Interviewer: The target is an XRE-family HTH domain DNA-binding transcriptional regulator from Lachnospiraceae.

Its sequence is: MDIFEVFVDMQATGDKIKQLRKQNHYKVFDLANALGLESEQAIYKWQRGQCLPNADNLVRLSILFGCHIDDILVHNMTAGEDESPLLPLCA

The starting minibinder is: SRLMDAFVAAYRNDREEFRRLFEEAYELLRRGSEETIRQLREAGRRYGVEGPAEFIIRAARKGDPELAQSAYPAMEDIAEIVMEQQ

Designer: All structures and mutation effects here are computed predictions, not measurements.

Interviewer: What does Q69L/P73D do to the binder?

Designer: Predicted affinity is higher, so this mutant becomes the baseline. Both positions lie in helix 5. D73 rests against the target's Y44, as proline does, and adds a salt bridge to its R48, while L69 gives up glutamine's hydrogen bond to that arginine. A few contacts disappear elsewhere, but binder R58 and E80 gain salt bridges to target E40 and K18, respectively. Better charge pairing plausibly helps, though neither mutation is tested alone.

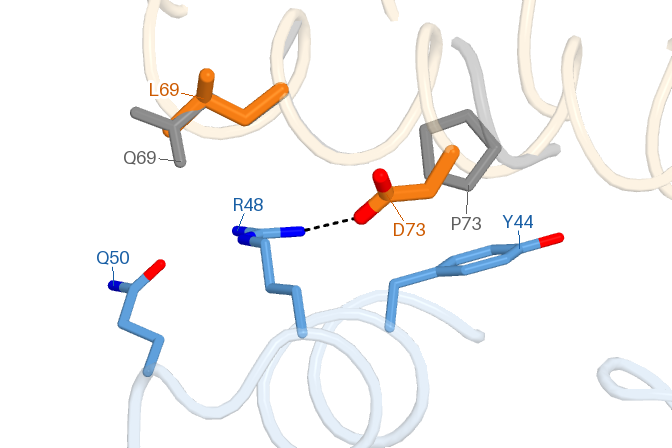
Q69L/P73D beside target Y44, R48 and Q50, with old side chains gray, new ones orange and target residues blue. Throughout, dashed lines are the polar contacts of just the one model drawn; the text goes by what most predictions agree on, which may be fewer bonds.

Interviewer: How does S70D/A74E fare on that baseline?

Designer: Predicted affinity is much lower, and no reliable complex emerges. In the baseline, S70 hydrogen-bonds to target Q41 and R48, and both S70 and A74 lie against target Y44. Two carboxylates may be hard to accommodate against that ring.

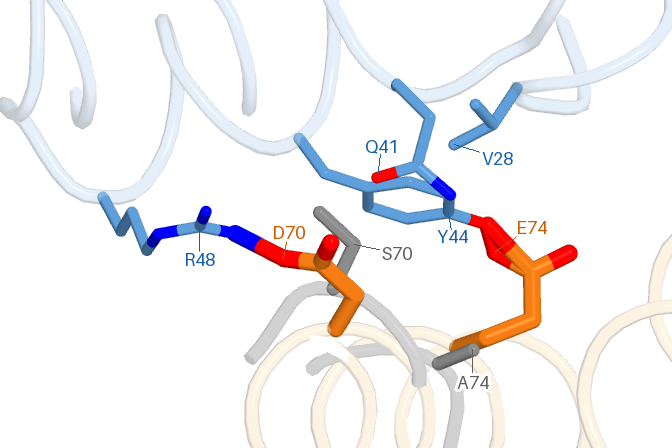
S70D/A74E with target V28, Q41, Y44 and R48.

Interviewer: And L67Q/A74L?

Designer: It lowers predicted affinity sharply. The mutant's placement is uncertain, so only the old contacts offer clues. L67, also in helix 5, leans on target Q41, and glutamine makes that spot more polar. Leucine at 74 may crowd target Y44 where alanine fits.

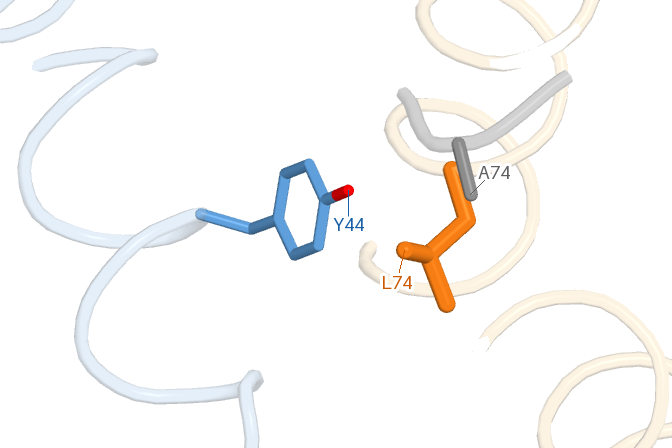
A74L next to target Y44.

Interviewer: What about F55E/S70E?

Designer: Predicted affinity falls far below the baseline's, with no dependable binding geometry. F55, in helix 4, covers target E40 and Y44. Glutamate would remove that aromatic surface and put a negative charge near the acidic E40. S70E may also disrupt serine's hydrogen bonds to target Q41 and R48.

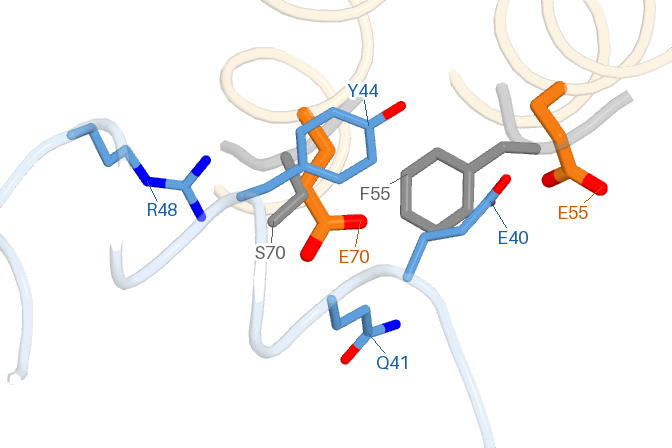
F55E/S70E with target E40, Q41, Y44 and R48.

Interviewer: What happens with E66R/S70L?

Designer: Much lower predicted affinity, and an unresolved pose. Baseline E66, in helix 5, forms a salt bridge with target K45 and a hydrogen bond with target Q50. Arginine could repel that lysine, while leucine's side chain at 70 cannot replace serine's hydrogen bonds.

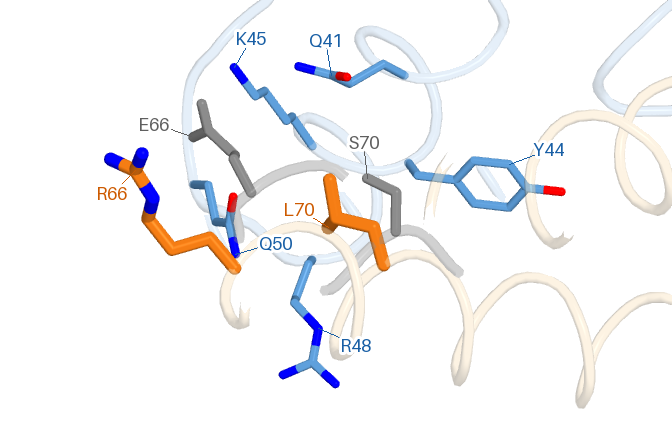
E66R/S70L with target Q41, Y44, K45, R48 and Q50.

Interviewer: How about L67Q/A74S?

Designer: Predicted affinity is far lower. S74 stays against target Y44 and adds a hydrogen bond to it, but Q67 only grazes target Q41, and binder E80 loses its bridge to target K18. Losing leucine's packing may be the cost, or serine's new bond may not repay shedding its water.

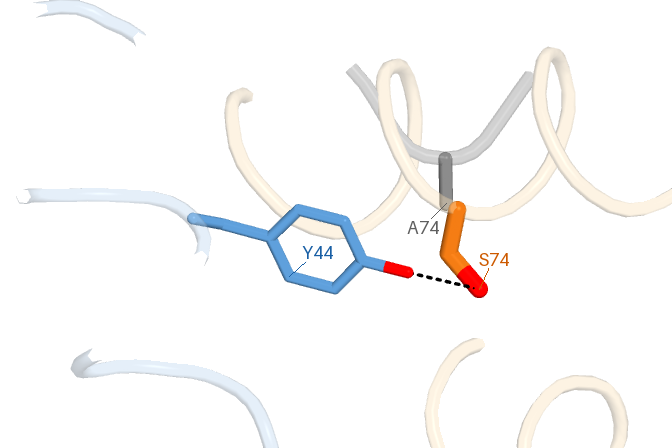
A74S beside target Y44.

Interviewer: And L69F/S70N?

Designer: There is a large drop in predicted affinity, with no trustworthy arrangement to inspect. Baseline L69 only brushes target R48 and Q50, so it has little contact to lose, though a ring could crowd them. Asparagine keeps position 70 polar, but may not reproduce serine's hydrogen-bond geometry.

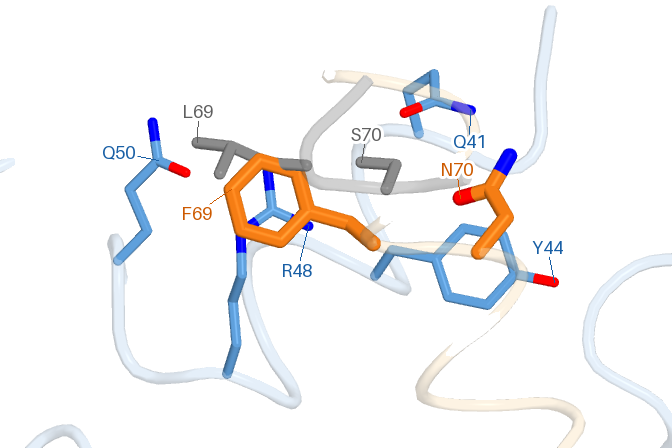
L69F/S70N with target Q41, Y44, R48 and Q50.

Interviewer: What does L69M/S70L give?

Designer: Much lower predicted affinity. L70 nestles against target Q41, Y44 and K45, and M69 makes a backbone hydrogen bond with target R48. However, serine's hydrogen bonds are gone, binder F55 leaves target Y44, and binder R58 loses target E40. The new packing apparently fails to compensate.

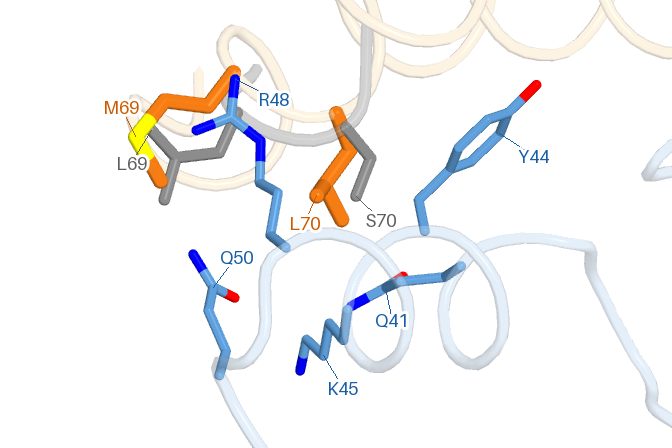
L69M/S70L with target Q41, Y44, K45, R48 and Q50.

Interviewer: How does E66S/A74L compare?

Designer: Its predicted affinity is far lower, and its docking is uncertain. Serine lacks the charge that pairs E66 with target K45, and leucine again adds bulk beside target Y44. Either could be responsible.

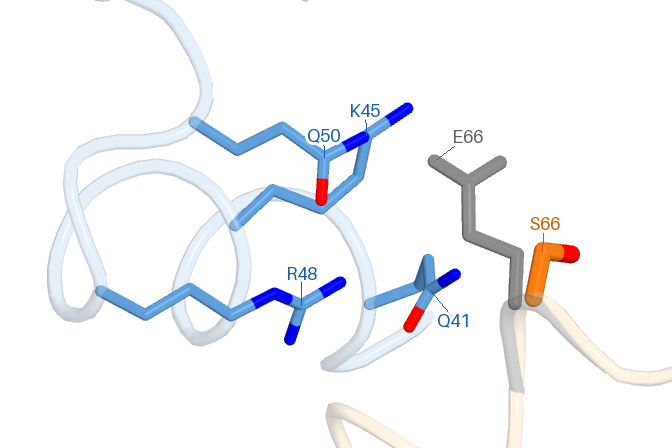
E66S laid onto the earlier design's pose, with target Q41, K45, R48 and Q50.

Interviewer: What about F55Y/A74V?

Designer: Predicted affinity drops steeply, without a convincing pose. The additions are modest, a hydroxyl at 55 and branching at 74, but both original residues touch target Y44. There may be little spare room around that ring.

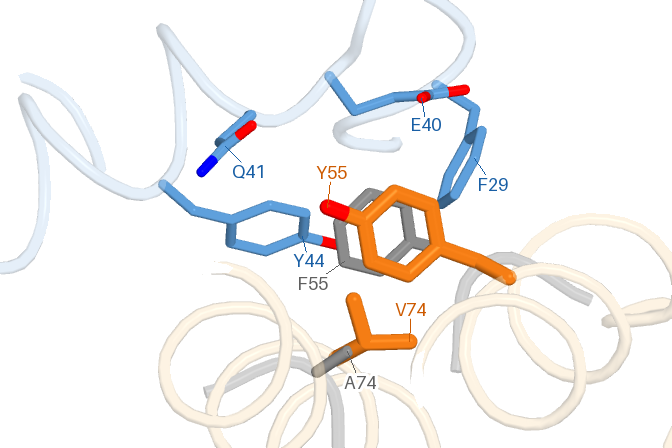
F55Y/A74V with target F29, E40, Q41 and Y44.

Interviewer: And V49A/S70Y?

Designer: Predicted affinity is much higher, and both mutations join the baseline. Y70 spreads across target Q41, Y44, K45, R48 and Q50, and hydrogen-bonds to Q50. Tyrosine probably suits this patch because its ring can lie along the hydrocarbon stems of long side chains while its tip finds a polar partner. Binder G48 and L69 also gain backbone hydrogen bonds with target K27 and R48, respectively, though binder E66 loses its bond to Q50. Position 49, in helix 4, has no lasting target contact before or after, but could contribute indirectly.

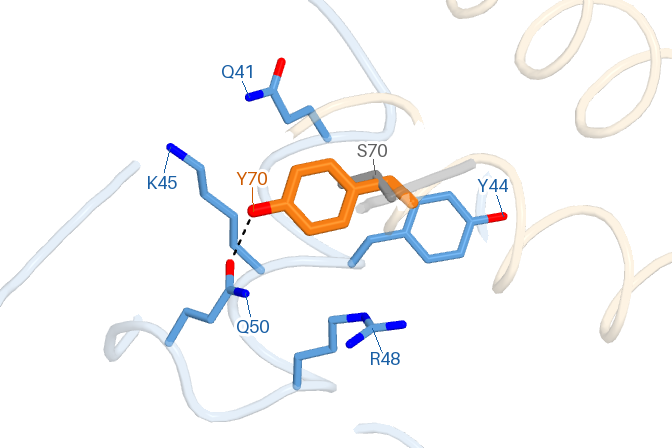
S70Y among target Q41, Y44, K45, R48 and Q50.

Interviewer: What does D73E/E80D do from there?

Designer: It leaves predicted affinity far lower and the complex poorly defined. In the baseline, D73 pairs with target R48, and E80, further along helix 5, with target K22. Both charges are preserved, which suggests that side-chain length matters at one or both positions.

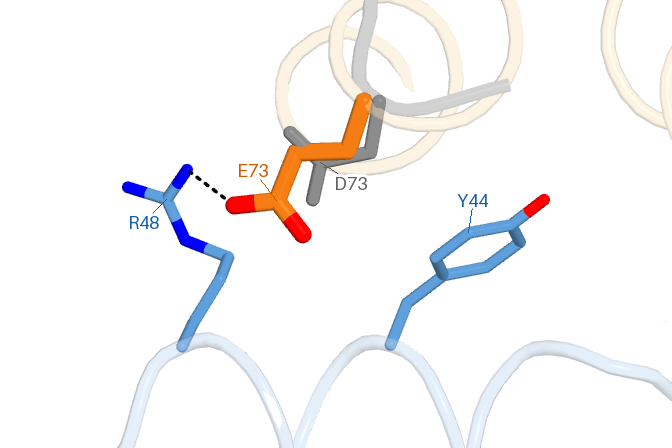
D73E beside target Y44 and R48.

Interviewer: How about E66R/Y70F?

Designer: Predicted affinity is much lower. F70 covers the same target residues as tyrosine but cannot hydrogen-bond to Q50. R66 loses the salt bridge to target K45 and finds no stable partner, and binder G48 releases target K27. The missing hydroxyl may matter, but its effect cannot be separated from the charge reversal.

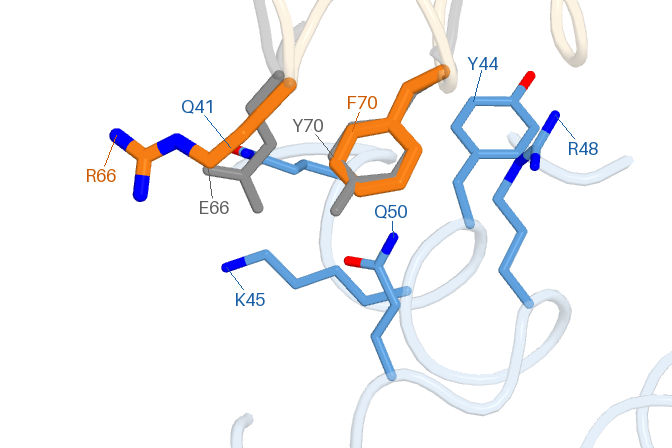
E66R/Y70F with target Q41, Y44, K45, R48 and Q50.

Interviewer: What happens with F7L/P52E?

Designer: Predicted affinity rises, making this the new baseline. In helix 4, P52 has no persistent target contact, while E52 skims target K27, V28 and Y44. Binder D77 trades its hydrogen bond to target Y44 for salt bridges with target R21 and K22. Those bridges, or extra negative charge near K27, may help. Position 7, in helix 1, stays out of the interface, so direct contacts explain little here.

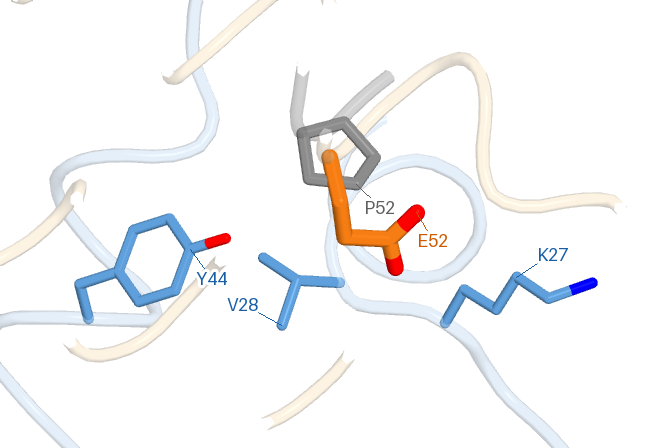
P52E near target K27, V28 and Y44.

Interviewer: And L69M/E80K?

Designer: The mutant has far lower predicted affinity. M69 swaps leucine's packing on target R48 for a backbone hydrogen bond. K80 replaces a salt bridge with a positive charge close to target K18 and K22, and binder D77 loses K22 as well. Repulsion is a likely contributor.

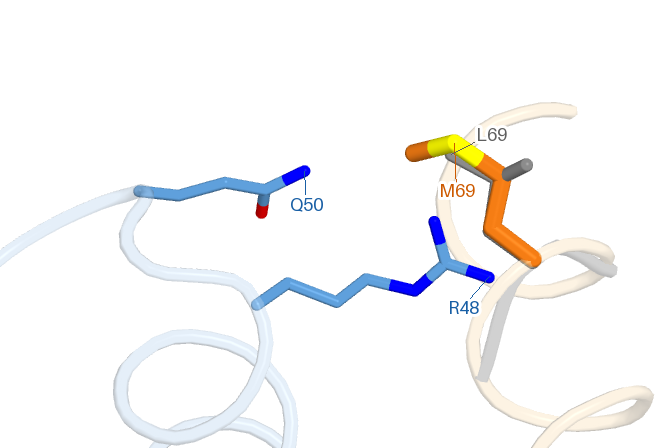
L69M beside target R48 and Q50.

Interviewer: What does E52L/E80D give?

Designer: A large fall in predicted affinity, with no credible placement. Leucine removes the negative charge near target K27, and aspartate shortens the reach toward target K22. Both mutants containing E80D fare badly, hinting that length matters, though each carries another change.

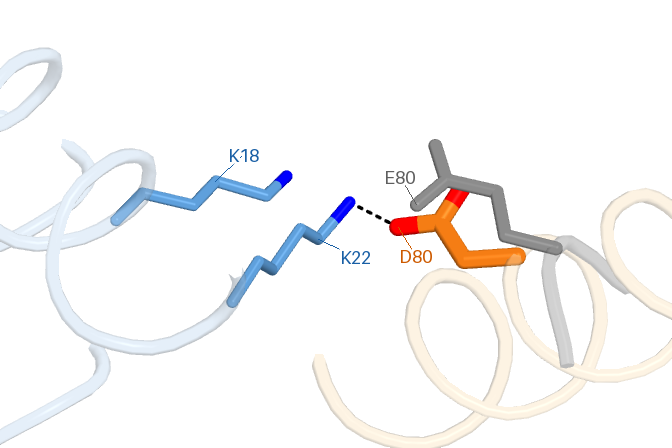
E80D with target K18 and K22.

Interviewer: How does E66D/Y70S fare?

Designer: Predicted affinity is essentially unchanged, and the baseline stays. S70 gives up tyrosine's broad coverage but restores hydrogen bonds to target Q41 and R48. Whereas E66 now only grazes target K45 and Q50, D66 packs and forms a salt bridge with K45, and makes a backbone hydrogen bond with Q41. Binder D77, E80 and E84 also find new lysine partners on the target. These polar contacts may offset the lost ring.

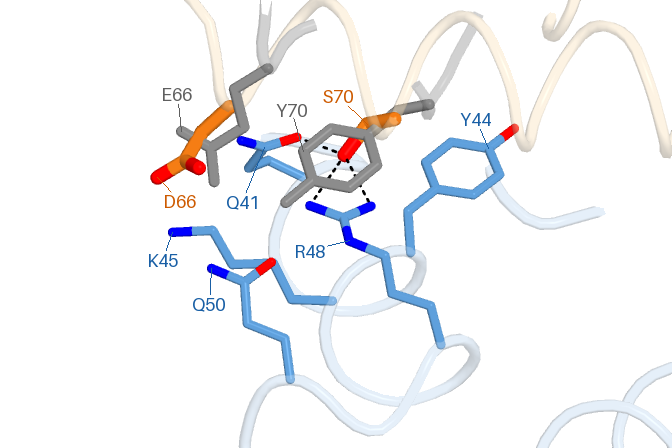
E66D/Y70S with target Q41, Y44, K45, R48 and Q50.

Interviewer: What about G51V/A74W?

Designer: Predicted affinity is much lower, and the binding mode is unclear. G51, in helix 4, sits just within reach of target F29 and E40, while A74 meets target Y44. Enlarging these small residues could hold the helices away from the target or disturb the binder's fold.

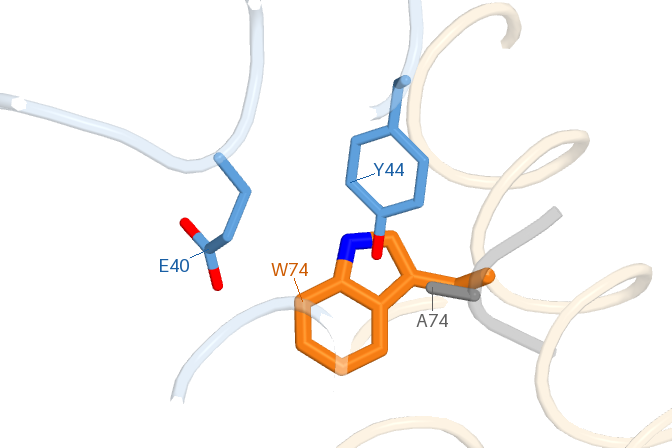
A74W with target E40 and Y44.

Interviewer: And R58M/D73E?

Designer: Predicted affinity comes out far lower. M58, in helix 4, loses arginine's salt bridge to target E40. E73 keeps aspartate's partners and adds a bridge to target K18 and a hydrogen bond to target Q47, but binder Y70 and I81 slip off target K45 and K27, respectively. The lost bridge and packing may outweigh the additions.

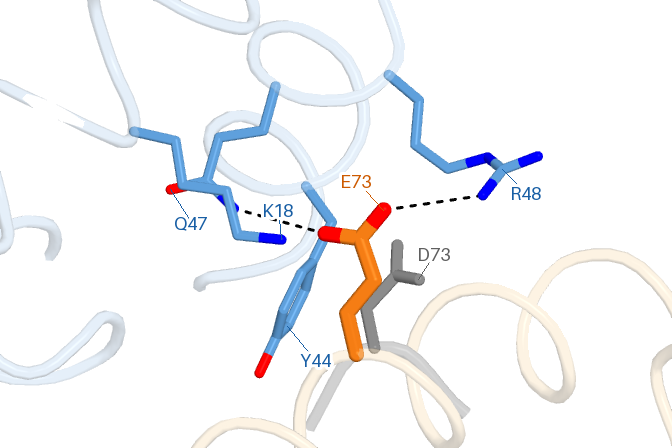
D73E with target K18, Y44, Q47 and R48.

Interviewer: Which design is best overall?

Designer: The one carrying F7L/V49A/P52E/Q69L/S70Y/P73D, whose predicted affinity is much higher than the starting binder's.

Its sequence is: SRLMDALVAAYRNDREEFRRLFEEAYELLRRGSEETIRQLREAGRRYGAEGEAEFIIRAARKGDPELALYAYDAMEDIAEIVMEQQ

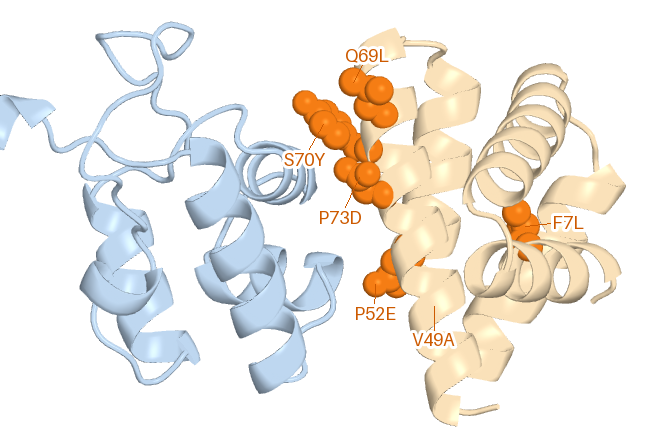
The final complex, with the target pale blue, the binder pale orange and side chains that differ from the start as orange spheres.

Interviewer: What does this target want from a binder?

Designer: The predictions favor close packing around target Y44, surrounded by matched charges. Helix 5 carries most of the interface. Tyrosine at binder position 70 supplies a broad ring and a hydrogen bond, although serine does comparably alongside D66. Binder F55 and the small A74 meet Y44, while the hydrophobic L67, L69 and I81 rest on target Q41, R48 and K27, respectively.

Around that center, they favor binder acids facing target bases: D73 toward R48, D77 toward R21 and K22, and E80 toward K22. An acid at 66 also appears suitable, and binder R58 complements target E40.

Because the mutations come in pairs, individual blame remains tentative. Still, the predictions disfavor enlarging A74, replacing F55 or R58, putting glutamine at 67, or placing a positive charge at 66 or 80. They also argue against acids, asparagine or leucine at 70, and against treating aspartate and glutamate as interchangeable at 73 and 80.